Biochemist: The target is a BTB domain-containing protein from Pentapetalae, possibly just one domain of it.

Target sequence: MAPTGKLSGFRREGSDWFCNGGLPSDITVSIEGVTFHLHKFPLVSKSGKFAKANDESKDTDKKTLKMVLEEFPGGPDTFLIAAKFCYGYRVELTARNVVSVHCAAEYLEMTDEFGEGNLLSKSESFFHRNTLRNWKDCILALQSSESVLPRAEKLQLVGKCLNALSMMVCTDPSLFGWPMMMYWEFSEPWWKHSLEWHQHWCQDSELRI

Starting minibinder: RRESRRSFRRLIRQLRRLVRRFKRVLREFGIGYPDSSGGGRYARAIRAIIRSLEELIERLERRI

Modelled complex:
């Protein structure tokens, strides 16, 4: 049975998050004063950082693993996205969150070593295939990266956005991703042509740019 | 932190370079196309990008 996309398993009470309300948690994760009462198995299954922490805790015979994630990229809101992913819930990547989510996935070591299509590779794919395809999304991604510098810069997310924008301005207007300004219209010095192209360019679909 | 401030400054420099390039394209586009209605949507897109980049630069400058 596929999930409905709703977050029936995750609920918030004040500064605390819980998942799968009938099962007692065996790990707590604290980020900026927000505490997540979660379960080891989903987290360890997808995250190298949690897997290593779990292995180390076995030597201490502790009942509950407690972790504080300092300087976590994107804060508790971004960790919630990563945690939902670990539990198998669908997560929505957008131009506004992909940079923080990618940085968080890197921080948590959510690599394909812990499952094909893990969050690090999934966010990277979304970044390249969706975010870098249009200038508005590049700017949204750059805006969102300011809260995760220098990590976003070190992971080349900032540089890739800047390169995509630079390519758009330096080579070809069709790189803007405008269907009606597609390269059939731009392969020649179209802006030196007749008035008729303005009617072609002003179709209602242009409003979505 | 010093590392974050350096990263902000680098980004600001790169954004300013990009704004200059977009302004150059807009200037050269206007010179090369006398019918202003012929490039209106392209020119509006370039101006929107410039505006968005300048707003981002201002936000970053306030944080350093």
């Amino acid at each position: 049975m596929a999930p409905t996309g709703k977050l029936s398993g995750f609920r918030r009470e004040g500064s605390d998050w819980f998942c799968n309300g009938g099962l007692p948690s065996d790990i707590t994760v604290s980020i900026e004063g927000v505490t997540f009462h979660l379960h080891k198995f989903p987290l360890v299954s997808k995250s190298g950082k949690f897997a290593k922490a779990n292995d180390e805790s076995k030597d201490t015979d502790k009942k509950t693993l407690k972790m504080v994630l300092e300087e976590f990229p994107g804060g508790p809101d971004t960790f919630l996205i990563a945690a939902k992913f670990c539990y198998g819930y669908r997560v929505e990547l957008t131009a506004r969150n992909v940079v923080s989510v990618h940085c968080a996935a890197e921080y948590l070591e959510m690599t394909d070593e812990f499952g094909e299509g893990n969050l690090l590779s999934k966010s990277e794919s979304f970044f390249h295939r969706n975010t870098l395809r249009n200038w508005k999304d590049c700017i949204l991604a750059l805006q969102s990266s300011e809260s995760v510098l220098p990590r976003a810069e070190k992971l080349q997310l900032v540089g890739k956005c800047l390169n995509a924008l630079s390519m758009m301005v330096c080579t070809d207007p069709s790189l803007f991703g405008w269907p009606m300004m597609m390269y059939w219209e731009f392969s020649e010095p179209w802006w030196k042509h007749s008035l008729e192209w303005h009617q072609h360019w002003c179709q209602d679909s242009e409003l979505r740019i | 932190r010093r590392e974050s401030r350096r990263s902000f400054r680098r980004l600001i420099r790169q954004l300013r370079r990009l704004v200059r390039r977009f302004k150059r394209v807009l200037r050269e586009f206007g010179i090369g196309y006398p019918d202003s209605s012929g490039g209106g949507r392209y020119a509006r897109a370039i101006r929107a990008i410039i505006r968005s980049l300048e707003e981002l630069i201002e936000r970053l400058e306030r944080r350093i």

Structural biologist: All structures and binding changes here are computed by a model, not measured.

Biochemist: Binder Leu15, in the first helix, only grazes the target's Leu142 and Leu162. Is L15Y predicted to bind better or worse?

Structural biologist: Better, and it becomes the baseline. Tyr15 packs against both leucines, so its larger ring probably fills space that leucine leaves open.

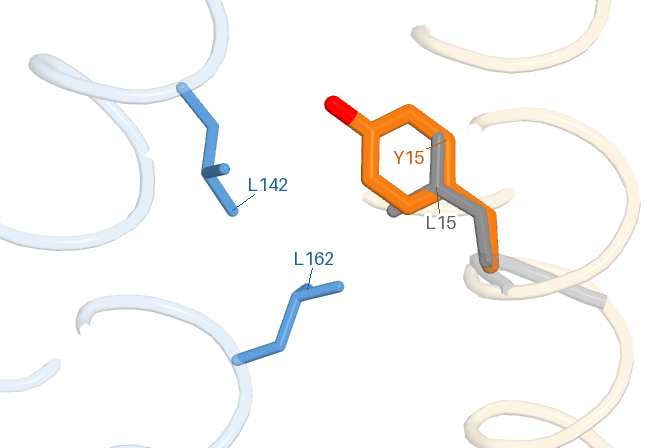
L15Y beside target Leu142 and Leu162, with the old binder laid onto the new pose: old side chain gray, new orange, target residues blue. These views use one predicted model apiece and draw its polar contacts as dashes; the description keeps to bonds found in a majority of the models.

Biochemist: In the binder's second helix, Leu56 rests on target Leu142 and Gln143. Does L56V tighten or loosen the modelled complex?

Structural biologist: It loosens it greatly, so Leu56 stays. Valine touches target Glu146 instead, and is probably too short to reach leucine's partners.

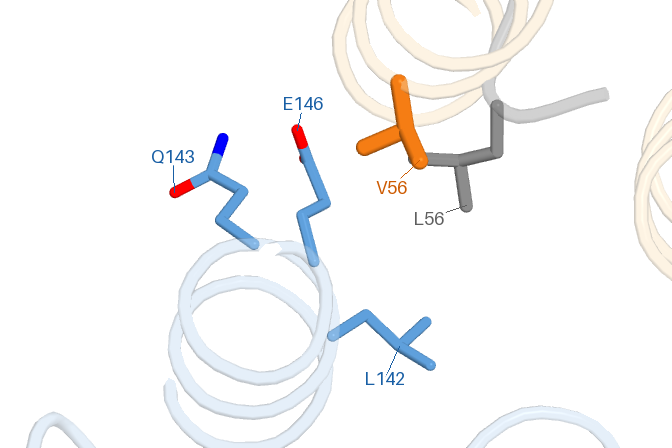
L56V with target Leu142, Gln143 and Glu146.

Biochemist: Binder Arg10 forms a salt bridge with target Glu153. Would R10Q be an improvement?

Structural biologist: No, a large predicted setback, so we keep arginine. Neutral glutamine finds no steady partner, and binder Ser7 also loses its hydrogen bond to Glu153. The charge pair seems to anchor this end of the helix.

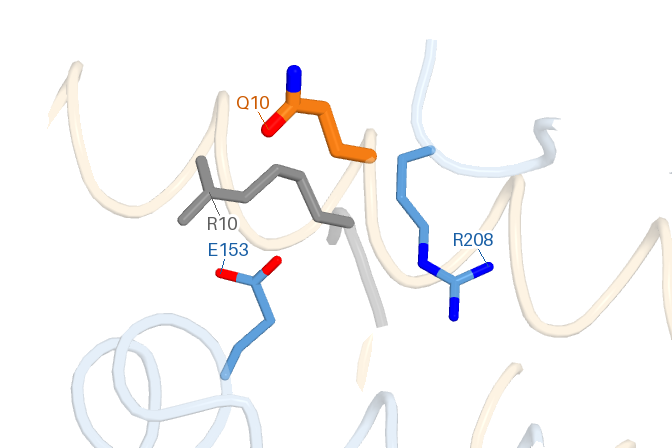
R10Q with target Glu153 and Arg208.

Biochemist: Ala45, in the binder's second helix, touches target Trp135 and Phe176. Does A45L favour binding?

Structural biologist: The model favours it, making this the baseline. Leu45 keeps Trp135 but loses Phe176, while binder Leu56 gains target Ile139. Leucine may bury more of the tryptophan, though the contacts alone don't settle it.

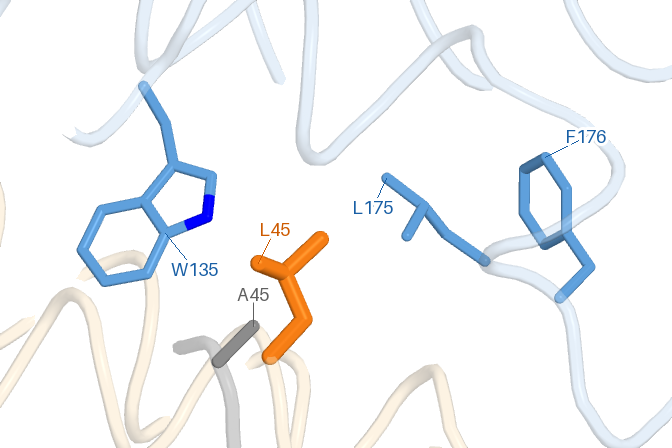
A45L with target Trp135, Leu175 and Phe176.

Biochemist: Binder Tyr42 hydrogen-bonds to the backbone of target Val169 and packs against Val169 and Phe176. Binder Ser52 touches target Ile139. With Y42W and S52N, is predicted binding up, down or flat?

Structural biologist: Far down, and neither is kept. Trp42 retains the hydrogen bond but packs against target Trp197 instead, while Asn52 stays on Ile139. The bigger ring may fit poorly, but this mutant can't separate the changes.

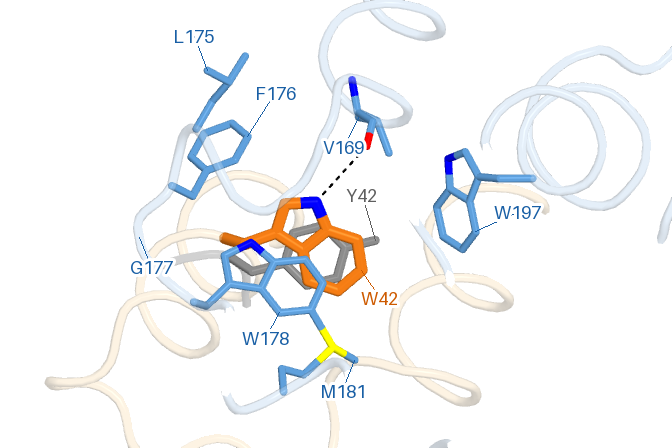
Y42W with nearby target residues including Val169, Phe176 and Trp197.

Biochemist: Binder Arg24 lies against target Trp201, while binder Arg59 touches target Gln143 and forms a salt bridge with Glu146. Do R24E and R59W together raise, lower or preserve binding?

Structural biologist: They lower predicted binding sharply, so both arginines stay. The model can't place this mutant reliably, leaving no contacts to interpret. Reversing one charge or removing the other could be responsible.

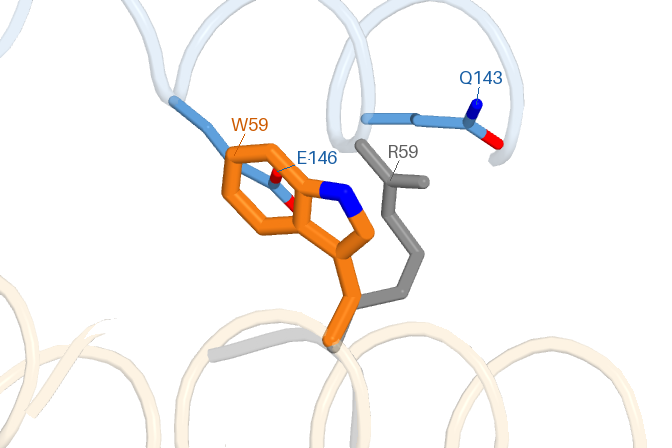
R59W, laid onto the earlier design's pose, with target Gln143 and Glu146.

Biochemist: Binder Tyr15 sits against target Leu142 and Leu162, and binder Ser52 against Ile139. Is Y15I with S52Q better or worse?

Structural biologist: Much worse in the prediction, so the baseline stands. Gln52 still meets Ile139, but Ile15 merely brushes Leu162. That fits a need for a large ring at 15, though glutamine may contribute.

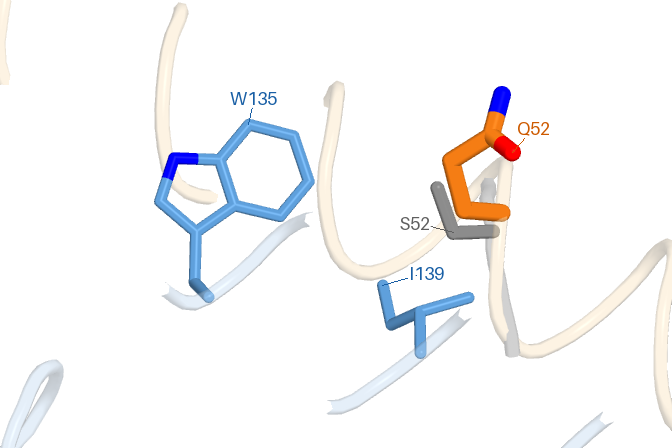
S52Q with target Trp135 and Ile139.

Biochemist: Arg51, in the binder's second helix, has no stable target contact. Does R51D tighten or loosen the complex?

Structural biologist: Neither; the modelled complex is about as tight, and Arg51 stays. Aspartate has no partner either, which probably explains why reversing the charge matters so little.

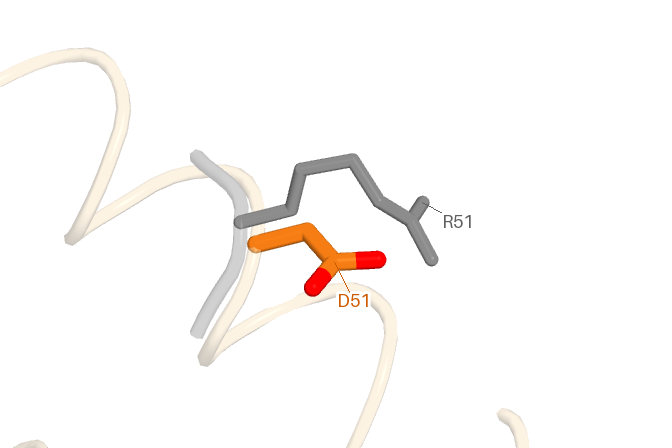
R51D, with no target residue close enough to be drawn.

Biochemist: Phe22, in the binder's first helix, packs against target Leu165, Ser166 and Val169. Would F22Y improve our hit?

Structural biologist: No, it's a predicted setback, and we keep phenylalanine. Tyr22 holds Val169 and hydrogen-bonds to the Leu165 backbone, but the binder shifts, and its Tyr42 loses both Phe176 and the bond to Val169. Accommodating the hydroxyl seems to cost more than it returns.

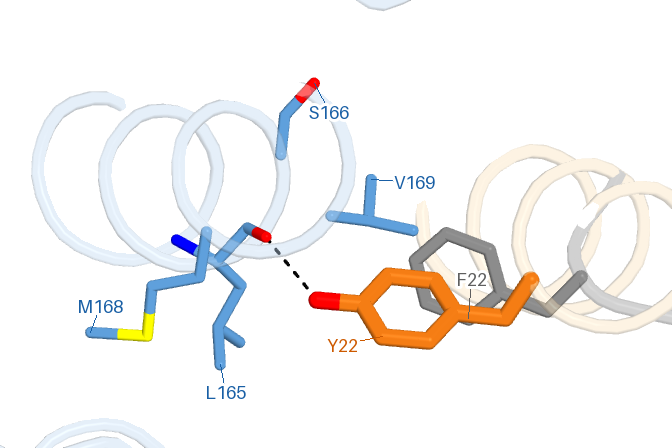
F22Y with target Leu165, Ser166, Met168 and Val169.

Biochemist: Binder Tyr42 has that backbone bond and packs against target Val169 and Phe176. Does Y42W alone favour binding?

Structural biologist: The model disfavours it, so tyrosine stays. Trp42 keeps only Phe176. The drop is smaller than when it came with S52N, suggesting that both changes hurt that mutant.

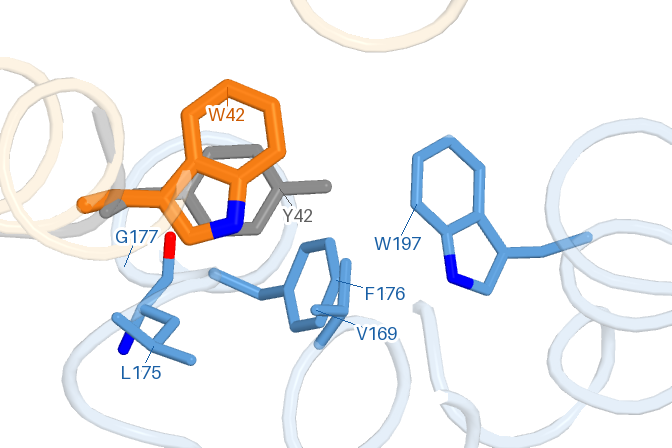
Y42W with nearby target residues including Val169, Leu175 and Phe176.

Biochemist: At opposite ends of the binder's first helix, Phe8 touches target Leu149 and Glu28 touches target Trp201. Up, down or flat for F8I with E28W?

Structural biologist: Predicted binding is up, and both join the baseline. Trp28 packs against target Trp197 and Trp201. Ile8 hardly reaches Leu149, but binder Leu11 now does, and Ser7 regains its bond to target Glu153. Either better hydrophobic packing at 28 or resettling around 8 could explain it.

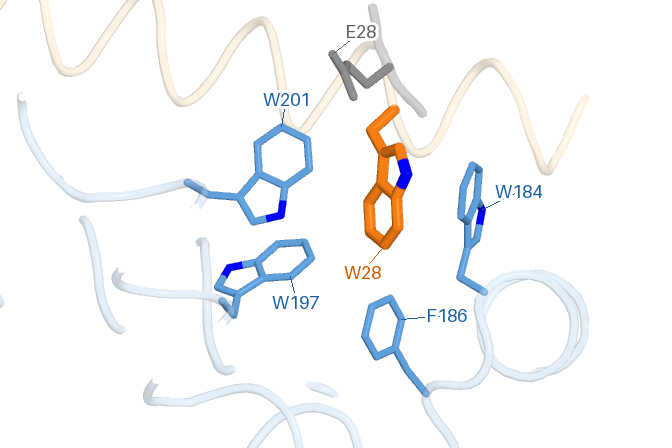
E28W with target Trp184, Phe186, Trp197 and Trp201.

Biochemist: Binder Arg21 lies against target Trp201 and hydrogen-bonds to its backbone, while Tyr15 covers target Leu142 and Leu162. What do Y15L and R21K do to binding?

Structural biologist: They lower it in the model, and neither is kept. Both new side chains make only glancing contacts, and the binder shifts. This agrees with the earlier preference for tyrosine over leucine, but lysine's share is unknown.

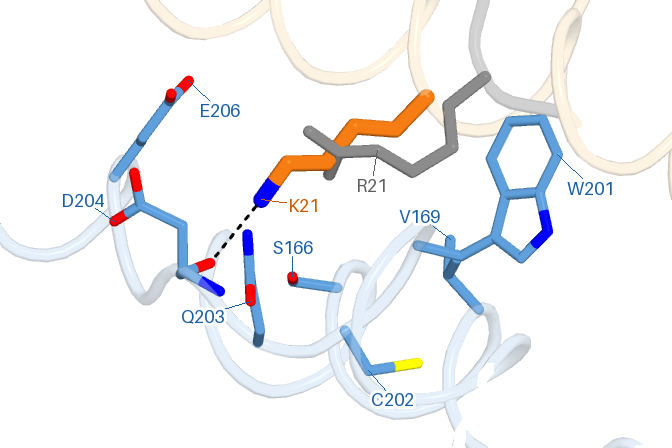
R21K with nearby target residues including Ser166, Val169, Trp201 and Asp204.

Biochemist: In this baseline, binder Tyr42 bonds to target Val169 and packs against Leu175 and Phe176, while Ser52 touches Ile139. Is Y42W with S52N better or worse here?

Structural biologist: Far worse, by prediction, so the baseline holds. Asn52 keeps Ile139, but Trp42 trades all of tyrosine's contacts for target Trp178 and Trp197. The larger ring apparently struggles to occupy tyrosine's place.

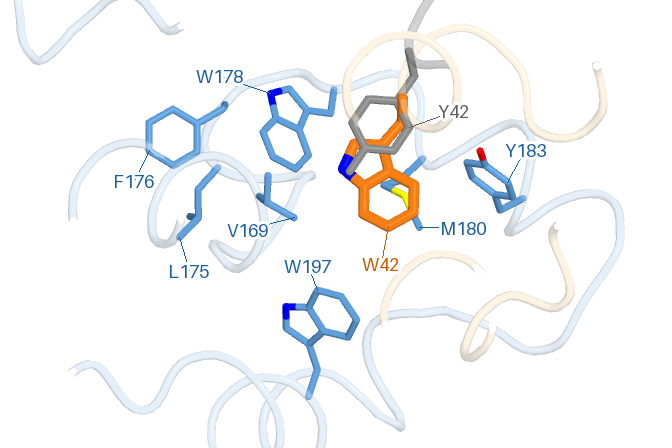
Y42W with nearby target residues including Val169, Phe176, Trp178 and Trp197.

Biochemist: And does Y42W alone, starting from those same tyrosine contacts, tighten or loosen the complex?

Structural biologist: It loosens the modelled complex greatly, so Tyr42 stays. Trp42 touches only Phe176, the binder shifts, and its distant Leu11 loses target Leu149, Glu153 and Val158. Since tryptophan also fared badly in the mutant that kept the hydrogen bond, shape probably matters too.

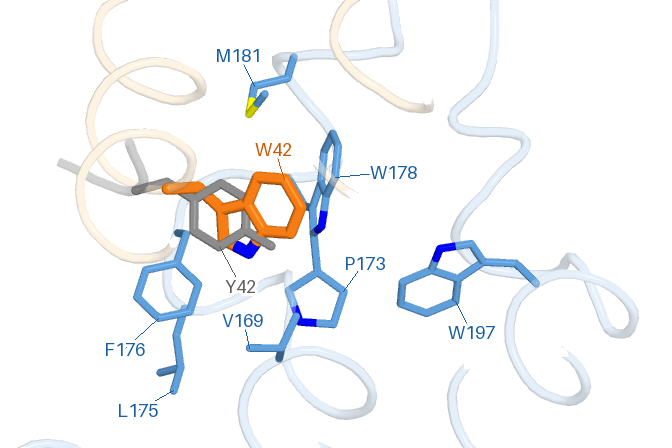
Y42W with nearby target residues including Val169, Leu175 and Phe176.

Biochemist: Binder Trp28 packs against target Trp197 and Trp201. Would W28V be an improvement?

Structural biologist: No, it's predicted to be a lateral change, and we keep Trp28. Valine holds only Trp201, so the big ring seems dispensable. The earlier gain may owe more to removing glutamate, or to F8I.

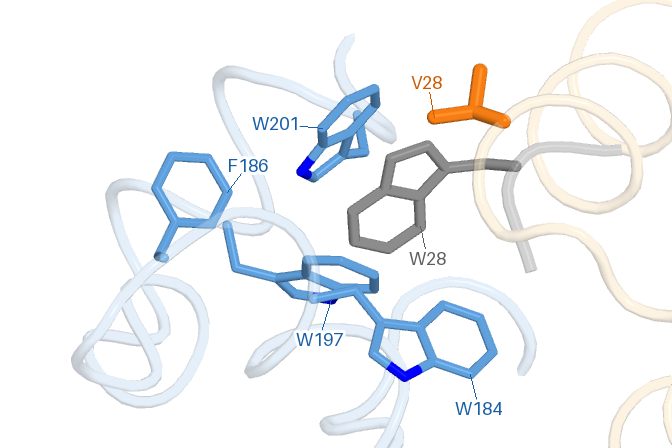
W28V with target Trp184, Phe186, Trp197 and Trp201.

Biochemist: In the binder's second helix, Arg41 has no lasting target contact, and Arg63 hydrogen-bonds to the backbone of target Glu146. Do R41H and R63Y favour binding?

Structural biologist: The model disfavours the pair, so both arginines remain. Neither replacement finds a steady partner. Losing Arg63's bond and its charge near Glu146 is a plausible cause, but R41H isn't ruled out.

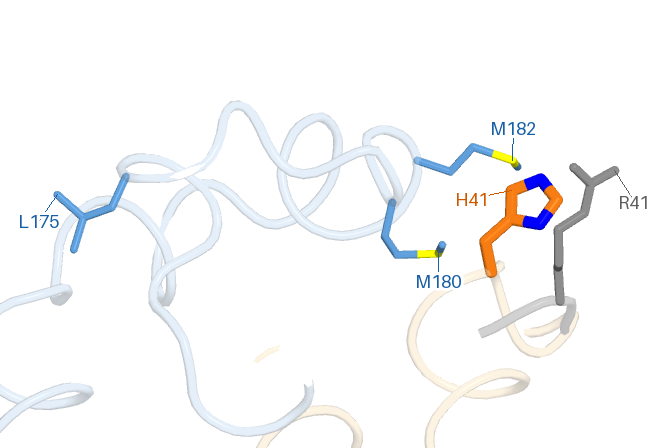
R41H with target Leu175, Met180 and Met182.

Biochemist: Arg20, in the binder's first helix, makes no consistent target contact. Up, down or flat after R20I?

Structural biologist: Predicted binding is essentially flat, and Arg20 stays. Isoleucine doesn't engage the target either, so this position probably contributes little.

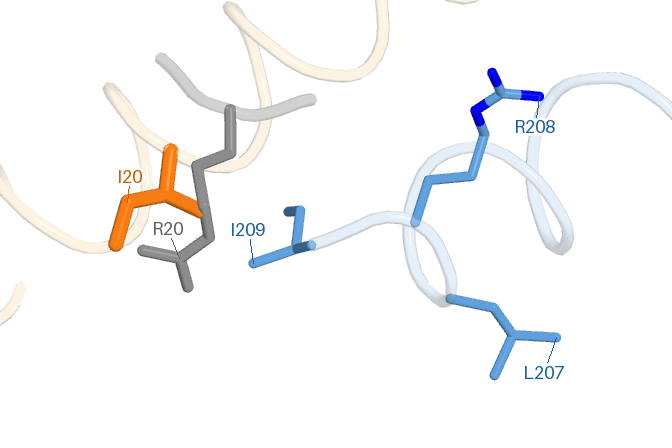
R20I with target Leu207, Arg208 and Ile209.

Biochemist: Which design is best overall?

Structural biologist: The one carrying L15Y, A45L, F8I and E28W. It has a confidently modelled interface and is predicted to bind far better than the start.

Final sequence: RRESRRSIRRLIRQYRRLVRRFKRVLRWFGIGYPDSSGGGRYARLIRAIIRSLEELIERLERRI

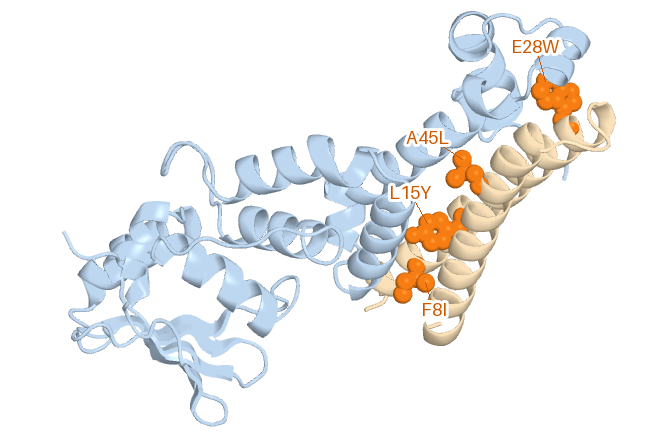
The final complex, target pale blue and binder pale orange, with side chains that differ from the start as orange spheres.

Biochemist: So what does this target want from a binder?

Structural biologist: The predictions favor well-fitted hydrophobic side chains along both helices. On the first, that means a large ring like Tyr15 against target Leu142 and Leu162, and Phe22 against Leu165 and Val169. Tryptophan and valine serve about equally at 28, beside target Trp201. On the second helix, they favor Tyr42 bonded to the target's Val169 backbone, leucine over alanine at 45 against Trp135, and Leu56 reaching Ile139, Leu142 and Gln143.

They also favor a positive charge at binder position 10, facing target Glu153. Binder Arg59 and Arg63, near target Glu146, and Arg21 and Arg24, near Trp201, look worth keeping, as does the small Ser52, though each was changed only in a pair. Positions 20 and 51 appear tolerant. The predictions argue against shrinking 15 or 56, neutralizing 10, adding a hydroxyl at 22, or putting tryptophan at 42.